Interviewer: A cysteine lies on a strand of our target, a bacterial SnoaL-like domain-containing protein, within the site this antibody covers.

The target sequence is: MMNTTTLDRYFDLFDASRTDEKAFDDLISLFSDEITFVLNGQEQHGIDAWKQFVRMVFTANQDIKHMYAGWVPSETGDTMETRWAVCGKSADGSVFTQDGTDIARLNADGKIVYLANVPDDTAMFNQYND

The starting Fv is: VH: QVQLQESGPGLVKPSETLSLTCTVSGFSVSGDSWHWVRQAPGKGLEWLGVILYLGLTNYNTPFTSRLTISVDTSKNQFSLKLSSVTAADTAVYYCAREEKGYFDHWGQGTLVTVSS VL: EIVLTQSPDFQSVTPKEKVTITCRASQSVRLYLHWYQQKPDQSPKLLIKHATKLESGIPSRFSGSGSGTDFTLTINSLEAEDAATYYCQQFYSTLFTFGQGTKLEIK

Predicted structure:
Amino acid sequence: MMNTTTLDRYFDLFDASRTDEKAFDDLISLFSDEITFVLNGQEQHGIDAWKQFVRMVFTANQDIKHMYAGWVPSETGDTMETRWAVCGKSADGSVFTQDGTDIARLNADGKIVYLANVPDDTAMFNQYND
Amino acid sequence: QVQLQESGPGLVKPSETLSLTCTVSGFSVSGDSWHWVRQAPGKGLEWLGVILYLGLTNYNTPFTSRLTISVDTSKNQFSLKLSSVTAADTAVYYCAREEKGYFDHWGQGTLVTVSS
Amino acid sequence: EIVLTQSPDFQSVTPKEKVTITCRASQSVRLYLHWYQQKPDQSPKLLIKHATKLESGIPSRFSGSGSGTDFTLTINSLEAEDAATYYCQQFYSTLFTFGQGTKLEIK
């Protein structure tokens, strides 16, 4: 994977999607309908599941903003990865920060076909299990 | 062309609040991540904190109780307030723009001296 | 906190020679290590991003290498204008950190 144009739009569109339906549509357009994504070590499949997860994140948080360190090739060769840091305000008003790594693969059309979200604190996703 | 310029008092008394403003031109302050970094005389660079689009902040651990970074989008500025200063806060203060984890634009820096 | 330790703190150098400065991270930062040059009374200037990528407008005598915990900045044929202090910096966590700096002076 050499072209990161799609991936460089991901975090800004993700963050904007909380309040902007056009940004949400643009975010979804970055993905293949057959997207495989991994949250807390568990694979999920399909764009509808991805949409549901994105909406769930915004239900859990009043505000969220990501920084990312830049998409670079993973050590394993066919994926790209980036570190990210997020600042957010949870639904109860508490402020938090978290770090993690995203790992992605694009298909020949430049769509995201694989995305793994690996937070440094693996308990982070326990709040989304329901 | 992005330009950043620090402004504020060069002399602050101990126990008072150091207050600086960074004026941004060539870019909207609401479009990027904006940082403060300082450098004590003869010493290295020390990251203080960041303000993100939408006003979220993250501060270096030693400063969490004393530092406030804020943004004024109508003036295209972001600001630093550091309370309860001592002589150890004497430094050149830089504002900087960050992209993908590195600082690609820096202000000229302004020396703030904490002295009685 | 990720601590970046540079070596040496200070080096007296001769023009035209190859100069190597190292930065060691207390834990892996993968490729997220950047290098800056700071001349006296000036703001820092970005030289190298993501360990190896030369910033636009920086002379090709500068290069970066390494990944993980061990990183090197190389000046392949030193020029007098390269006398400055050099800093490494990382963003792998929520906190940004700088190395303590390496000062180069011309003999």

Designer: That cysteine is C87. Numbering is sequential along each chain, and antibody residues carry VH or VL, so unprefixed residues are the target's. Structures and outcomes alike come from computed predictions of the interface, rather than from measurement.

Interviewer: The starting design is the current lead. What does VH Y53W do in CDR-H2?

Designer: The predicted effect is negative. Tryptophan rests against K65 as tyrosine does, but the antibody shifts on the target, perhaps to accommodate the larger ring. Tyrosine stays.

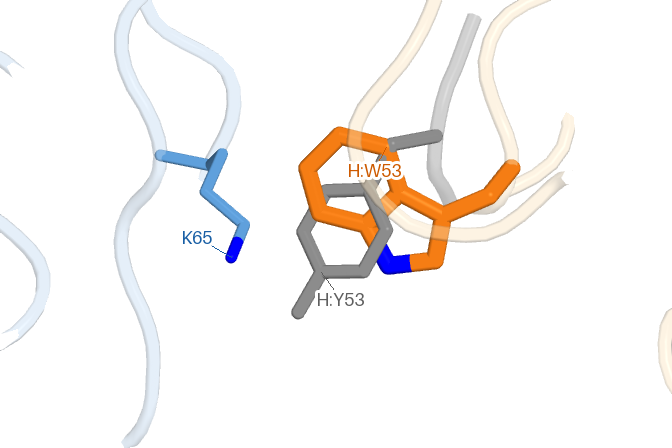
VH Y53W near K65, with the old binder laid onto the new pose, the old side chain gray, the new one orange and target residues blue. The close-ups each come from a single predicted structure, whose polar contacts are dashed; the text goes by what most predictions agree on, which may be fewer bonds.

Interviewer: And VL L31Y, in CDR-L1?

Designer: This too is negative in the prediction, so leucine remains. Both side chains lie against V72. The aromatic ring adds bulk without finding another partner, and may fit less comfortably.

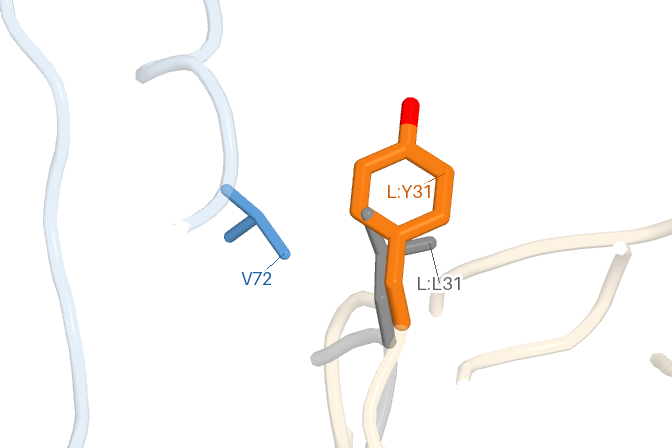
VL L31Y beside target V72.

Interviewer: What about VL Y92K, in CDR-L3?

Designer: The predicted effect is neutral, and the current lead stands. Tyrosine leans on R83 and hydrogen-bonds to it through its own backbone, whereas lysine has no lasting target contact. VH K100 also loses touch with G70. These contacts seem dispensable here.

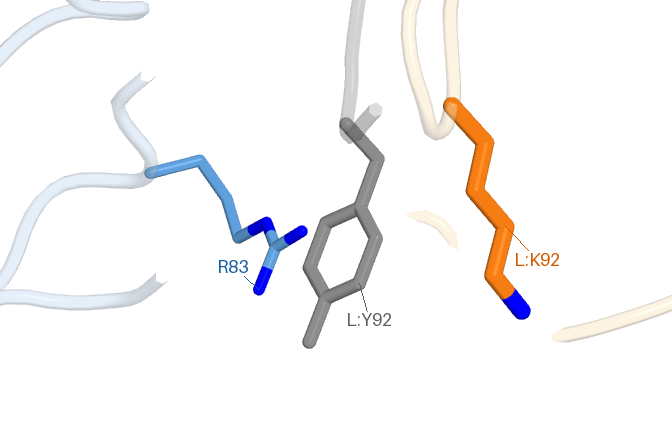
VL Y92K beside target R83.

Interviewer: How does VL Y32M fare in CDR-L1?

Designer: It comes out about even and is not kept. Methionine preserves the packing against A69 and V72, but gives up tyrosine's packing against R83 and its hydrogen bonds to the backbone of G70, E81 and R83. The contacts don't explain why that costs so little.

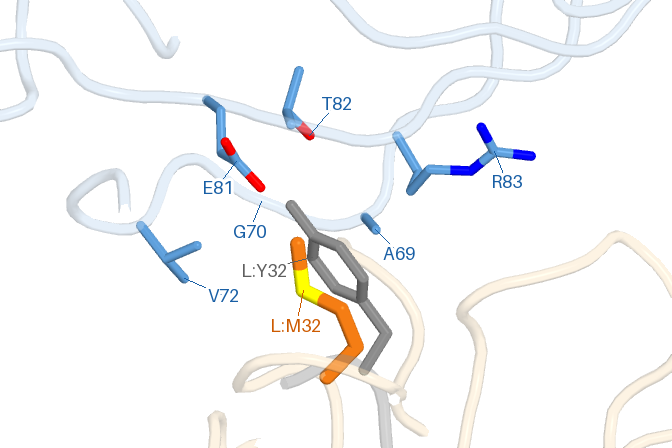
VL Y32M among target A69, G70, V72, E81 and R83.

Interviewer: What happens with VH L56V, in CDR-H2?

Designer: The predicted effect is strongly positive, and this becomes the current lead. Leucine touches C87, while valine touches both C87 and T97. Its short, branched, nonpolar side chain may sit more snugly against those strands. The gain comes although VH K100 leaves G70 and VL R30 loses its hydrogen bond to the P73 backbone.

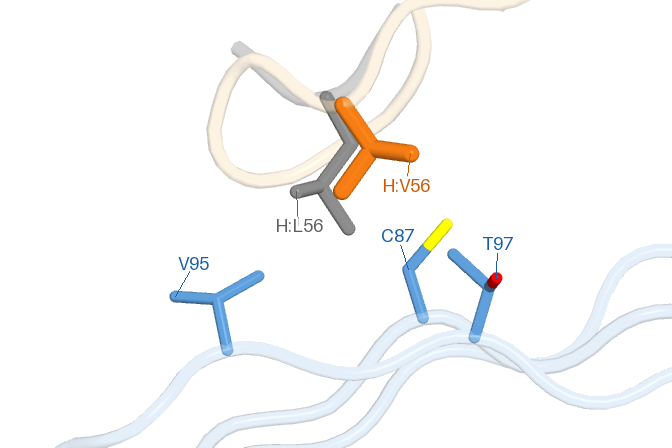
VH L56V near target C87, V95 and T97, with the old binder laid onto the new pose.

Interviewer: On that background, what of VL R30H+Y92D, in CDR-L1 and CDR-L3?

Designer: The prediction is essentially unchanged, so neither is adopted. Histidine drops arginine's salt bridges to E75 and E81, aspartate only grazes R83, and VL Y32 loses its bond to the E81 backbone. No new contact accounts for the tolerance.

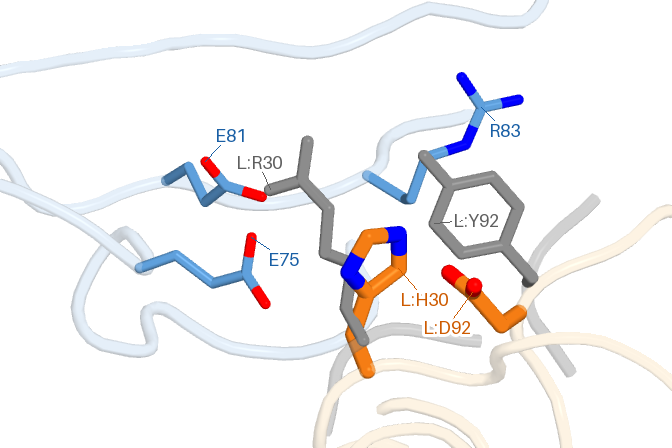
VL R30H+Y92D with target E75, E81 and R83.

Interviewer: And VL L31M+S93K, in the same loops?

Designer: Again the predicted effect is neutral, and the current lead holds. Methionine takes over leucine's contact with V72. Lysine presses against R83, which serine only brushes, bringing two positive charges together. Meanwhile VH Y53 reaches C87 and VH K100 hydrogen-bonds to Y68, so gains and repulsion may cancel.

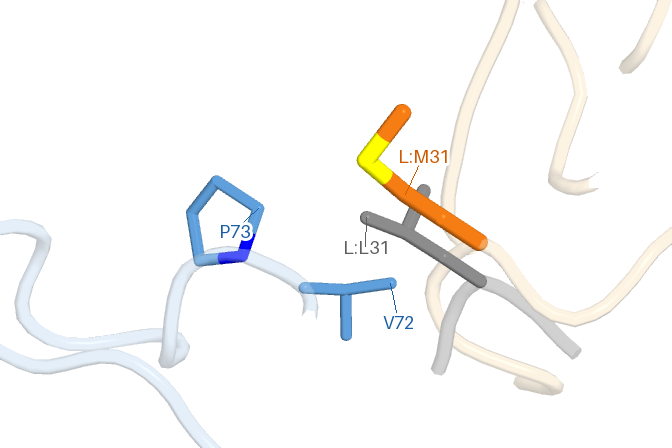
VL L31M near target V72 and P73.

Interviewer: What does the step with VL L31F+Y92Q give?

Designer: A negative predicted effect, so the pair is dropped. Phenylalanine touches P73 as well as V72, but glutamine scarcely reaches R83. VL R30 parts from E75 and VL Y32 loses its E81 backbone bond, although VH Y53 gains C87 and VH K100 bonds to Y68. The result echoes the aromatic substitution VL L31Y, but neither change can be blamed alone.

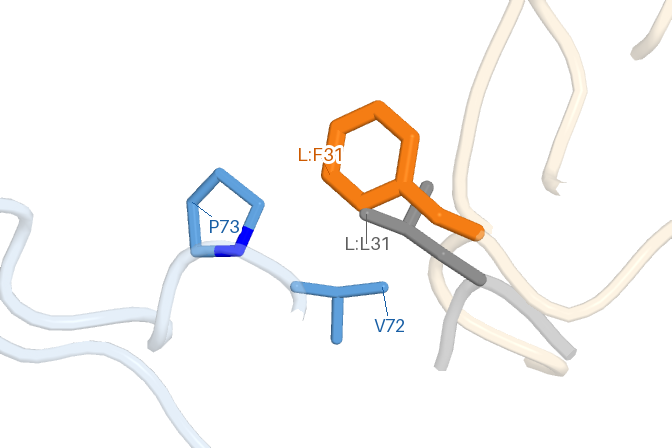
VL L31F near target V72 and P73.

Interviewer: Back in CDR-H2, how about VH Y53Q?

Designer: The prediction is negative, and tyrosine stays. In the current lead it lies against D63 and K65 and hydrogen-bonds to D63, while glutamine keeps only K65. VH L54 picks up K65 and C87, and VH K100 regains G70, but VL Y32 loses its E81 backbone bond. Since tryptophan also fares worse, tyrosine's particular size and hydroxyl may both matter.

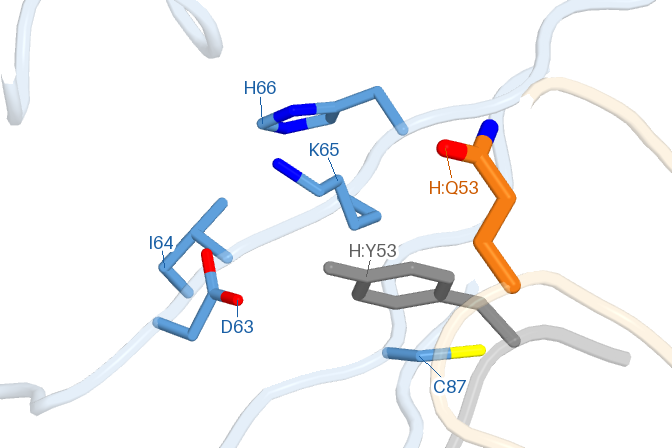
VH Y53Q among target D63, K65 and C87.

Interviewer: What about VH K100V, in CDR-H3?

Designer: Its predicted effect is strongly negative, so lysine is retained. Valine keeps the packing against Y68 and A69 and adds G70, so lost packing is no explanation. The missing charge may be: lysine forms a salt bridge with D8 in the starting model, though not in the current lead.

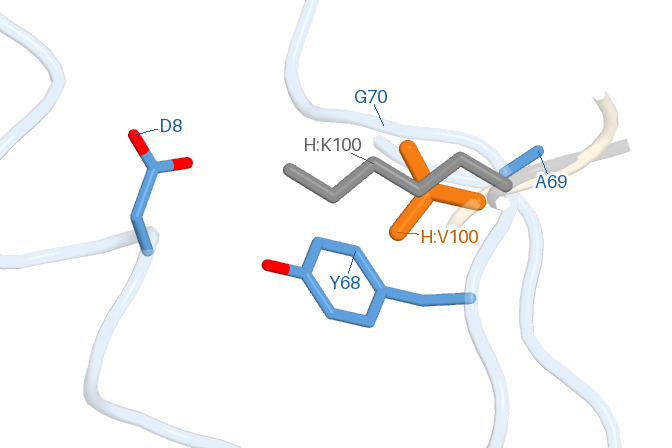
VH K100V with target D8, Y68, A69 and G70.

Interviewer: And VH L54A + VL R30N, spanning CDR-H2 and CDR-L1?

Designer: Together they are strongly negative in the prediction and are set aside. Alanine loses leucine's contact with G88 and merely skims V95. Asparagine trades the E75 and E81 salt bridges for a hydrogen bond to E81. At C87, VH L52 leaves and VH Y53 arrives. Losing those bridges is tolerated in another pair, which hints at the lost leucine, but nothing isolates it.

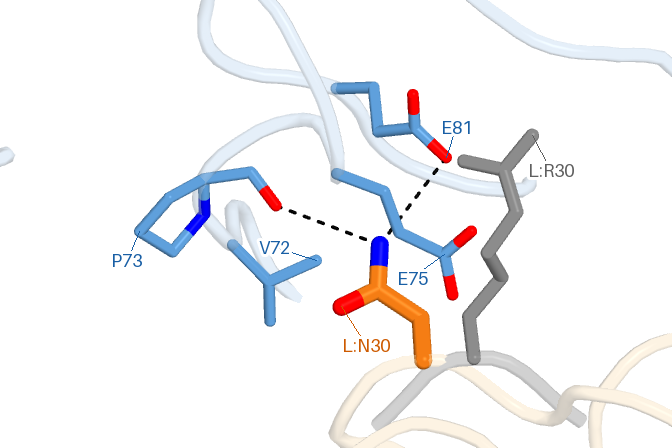
VL R30N near target V72, P73, E75 and E81.

Interviewer: How does VL Y32I compare with the current lead?

Designer: The predicted effect is large and negative, so tyrosine remains. Like methionine, isoleucine keeps A69 and V72 while losing the R83 packing and the backbone hydrogen bonds. VL F91 also gains contact with A69. Rigid, branched isoleucine may fit where flexible methionine does only with strain, though the two appear in different backgrounds.

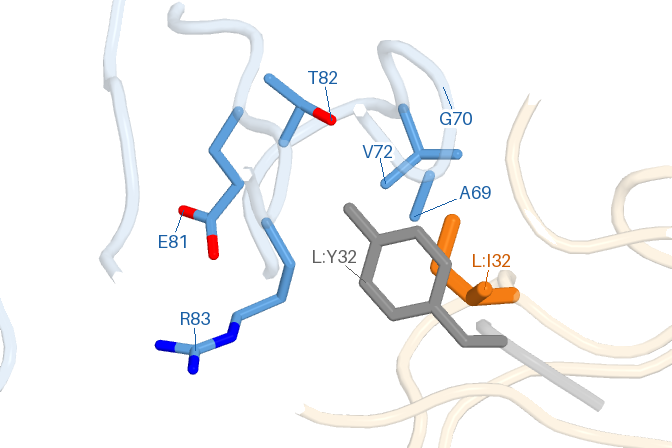
VL Y32I among target A69, G70, V72, E81 and R83.

Interviewer: What comes of VH N58K, in CDR-H2?

Designer: A positive predicted effect, making this the current lead, with VH L56V retained. Asparagine has no stable partner on the target, whereas the longer, positively charged lysine forms a salt bridge with D99. That pairing plausibly explains the gain, perhaps helped by VH L54 now touching K89.

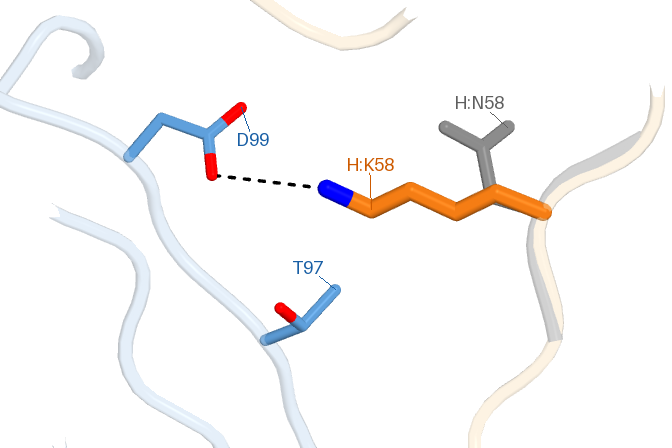
VH N58K near target T97 and D99.

Interviewer: And VL K53T, in CDR-L2?

Designer: It makes no appreciable predicted difference and is not carried forward. Neither lysine nor threonine engages the target consistently, which fits that result.

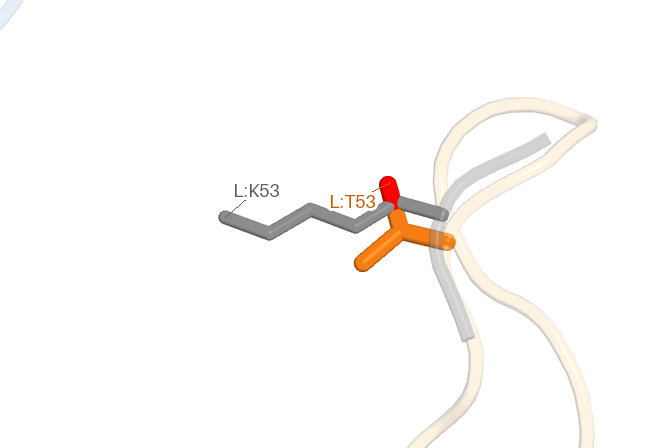
VL K53T, with no target residue close enough to draw.

Interviewer: What about VH G55A + VL F91S, in CDR-H2 and CDR-L3?

Designer: The predicted effect is positive, and both join the current lead. Neither glycine nor alanine holds a target contact. Phenylalanine has none at this stage either, and serine only brushes A69, so the contacts leave the gain unexplained. Alanine might steady its loop, or serine might relieve crowding, but the credit belongs to the pair.

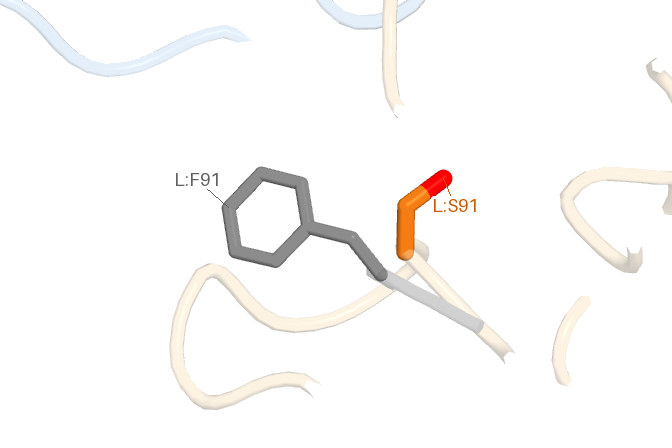
VL F91S, with no target residue close enough to draw.

Interviewer: How does VH V56W fare?

Designer: The prediction turns strongly negative, so valine stays. Tryptophan keeps C87 and T97 and adds G88 and V95, but VH L52 loses C87 and VH L54 loses G88. The big ring appears to displace its neighbours, consistent with valine also outperforming the larger leucine.

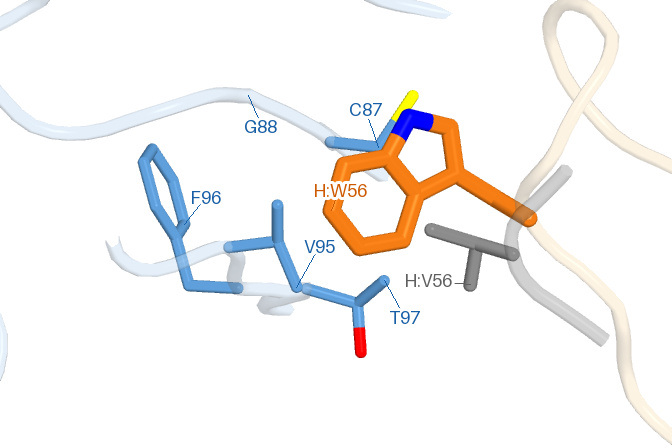
VH V56W among target C87, G88, V95 and T97.

Interviewer: And VH S33N + VL L95K, in CDR-H1 and CDR-L3?

Designer: The predicted effect is neutral, and neither is kept. Asparagine settles against M67, which serine hardly reaches, while neither leucine nor lysine makes a lasting target contact. The added packing brings the pair no evident benefit.

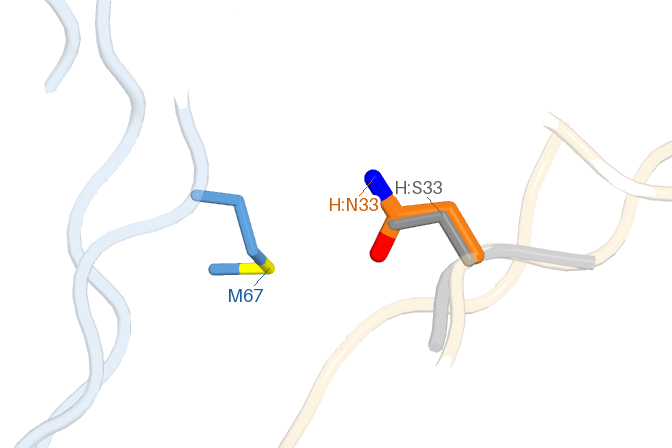
VH S33N beside target M67.

Interviewer: Which design comes out best overall?

Designer: The one carrying VH G55A+L56V+N58K and VL F91S. Its modelled interface is confident, and the predicted effect relative to the start is strongly positive.

Its sequence is: VH: QVQLQESGPGLVKPSETLSLTCTVSGFSVSGDSWHWVRQAPGKGLEWLGVILYLAVTKYNTPFTSRLTISVDTSKNQFSLKLSSVTAADTAVYYCAREEKGYFDHWGQGTLVTVSS VL: EIVLTQSPDFQSVTPKEKVTITCRASQSVRLYLHWYQQKPDQSPKLLIKHATKLESGIPSRFSGSGSGTDFTLTINSLEAEDAATYYCQQSYSTLFTFGQGTKLEIK

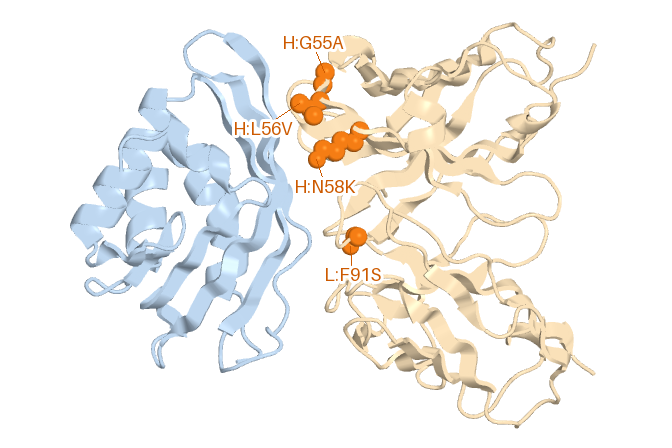
The final complex, with the target pale blue, the binder pale orange and side chains that differ from the start as orange spheres.

Interviewer: So what does this target want from a binder?

Designer: Around C87, the predictions favor closely fitted nonpolar packing: compact VH V56 against C87 and T97, with room for VH L52 on M67 and C87 and for VH L54 on G88. They favor tyrosine at VH 53, beside D63 and K65, and lysines at VH 58 and VH 100, which pair with D99 and D8 in the final model. VH A55 and VL S91 are favored together.

On the light chain, they favor leucine at VL 31 against V72 and tyrosine at VL 32 bonding to the target backbone, though methionine appears tolerated at either. The contacts of VL R30 and VL Y92 seem more negotiable. The predictions argue against bulk at VH 56, aromatics at VL 31, tryptophan or glutamine at VH 53, isoleucine at VL 32 and valine at VH 100. They favor matched size and charge over simply touching more of the target.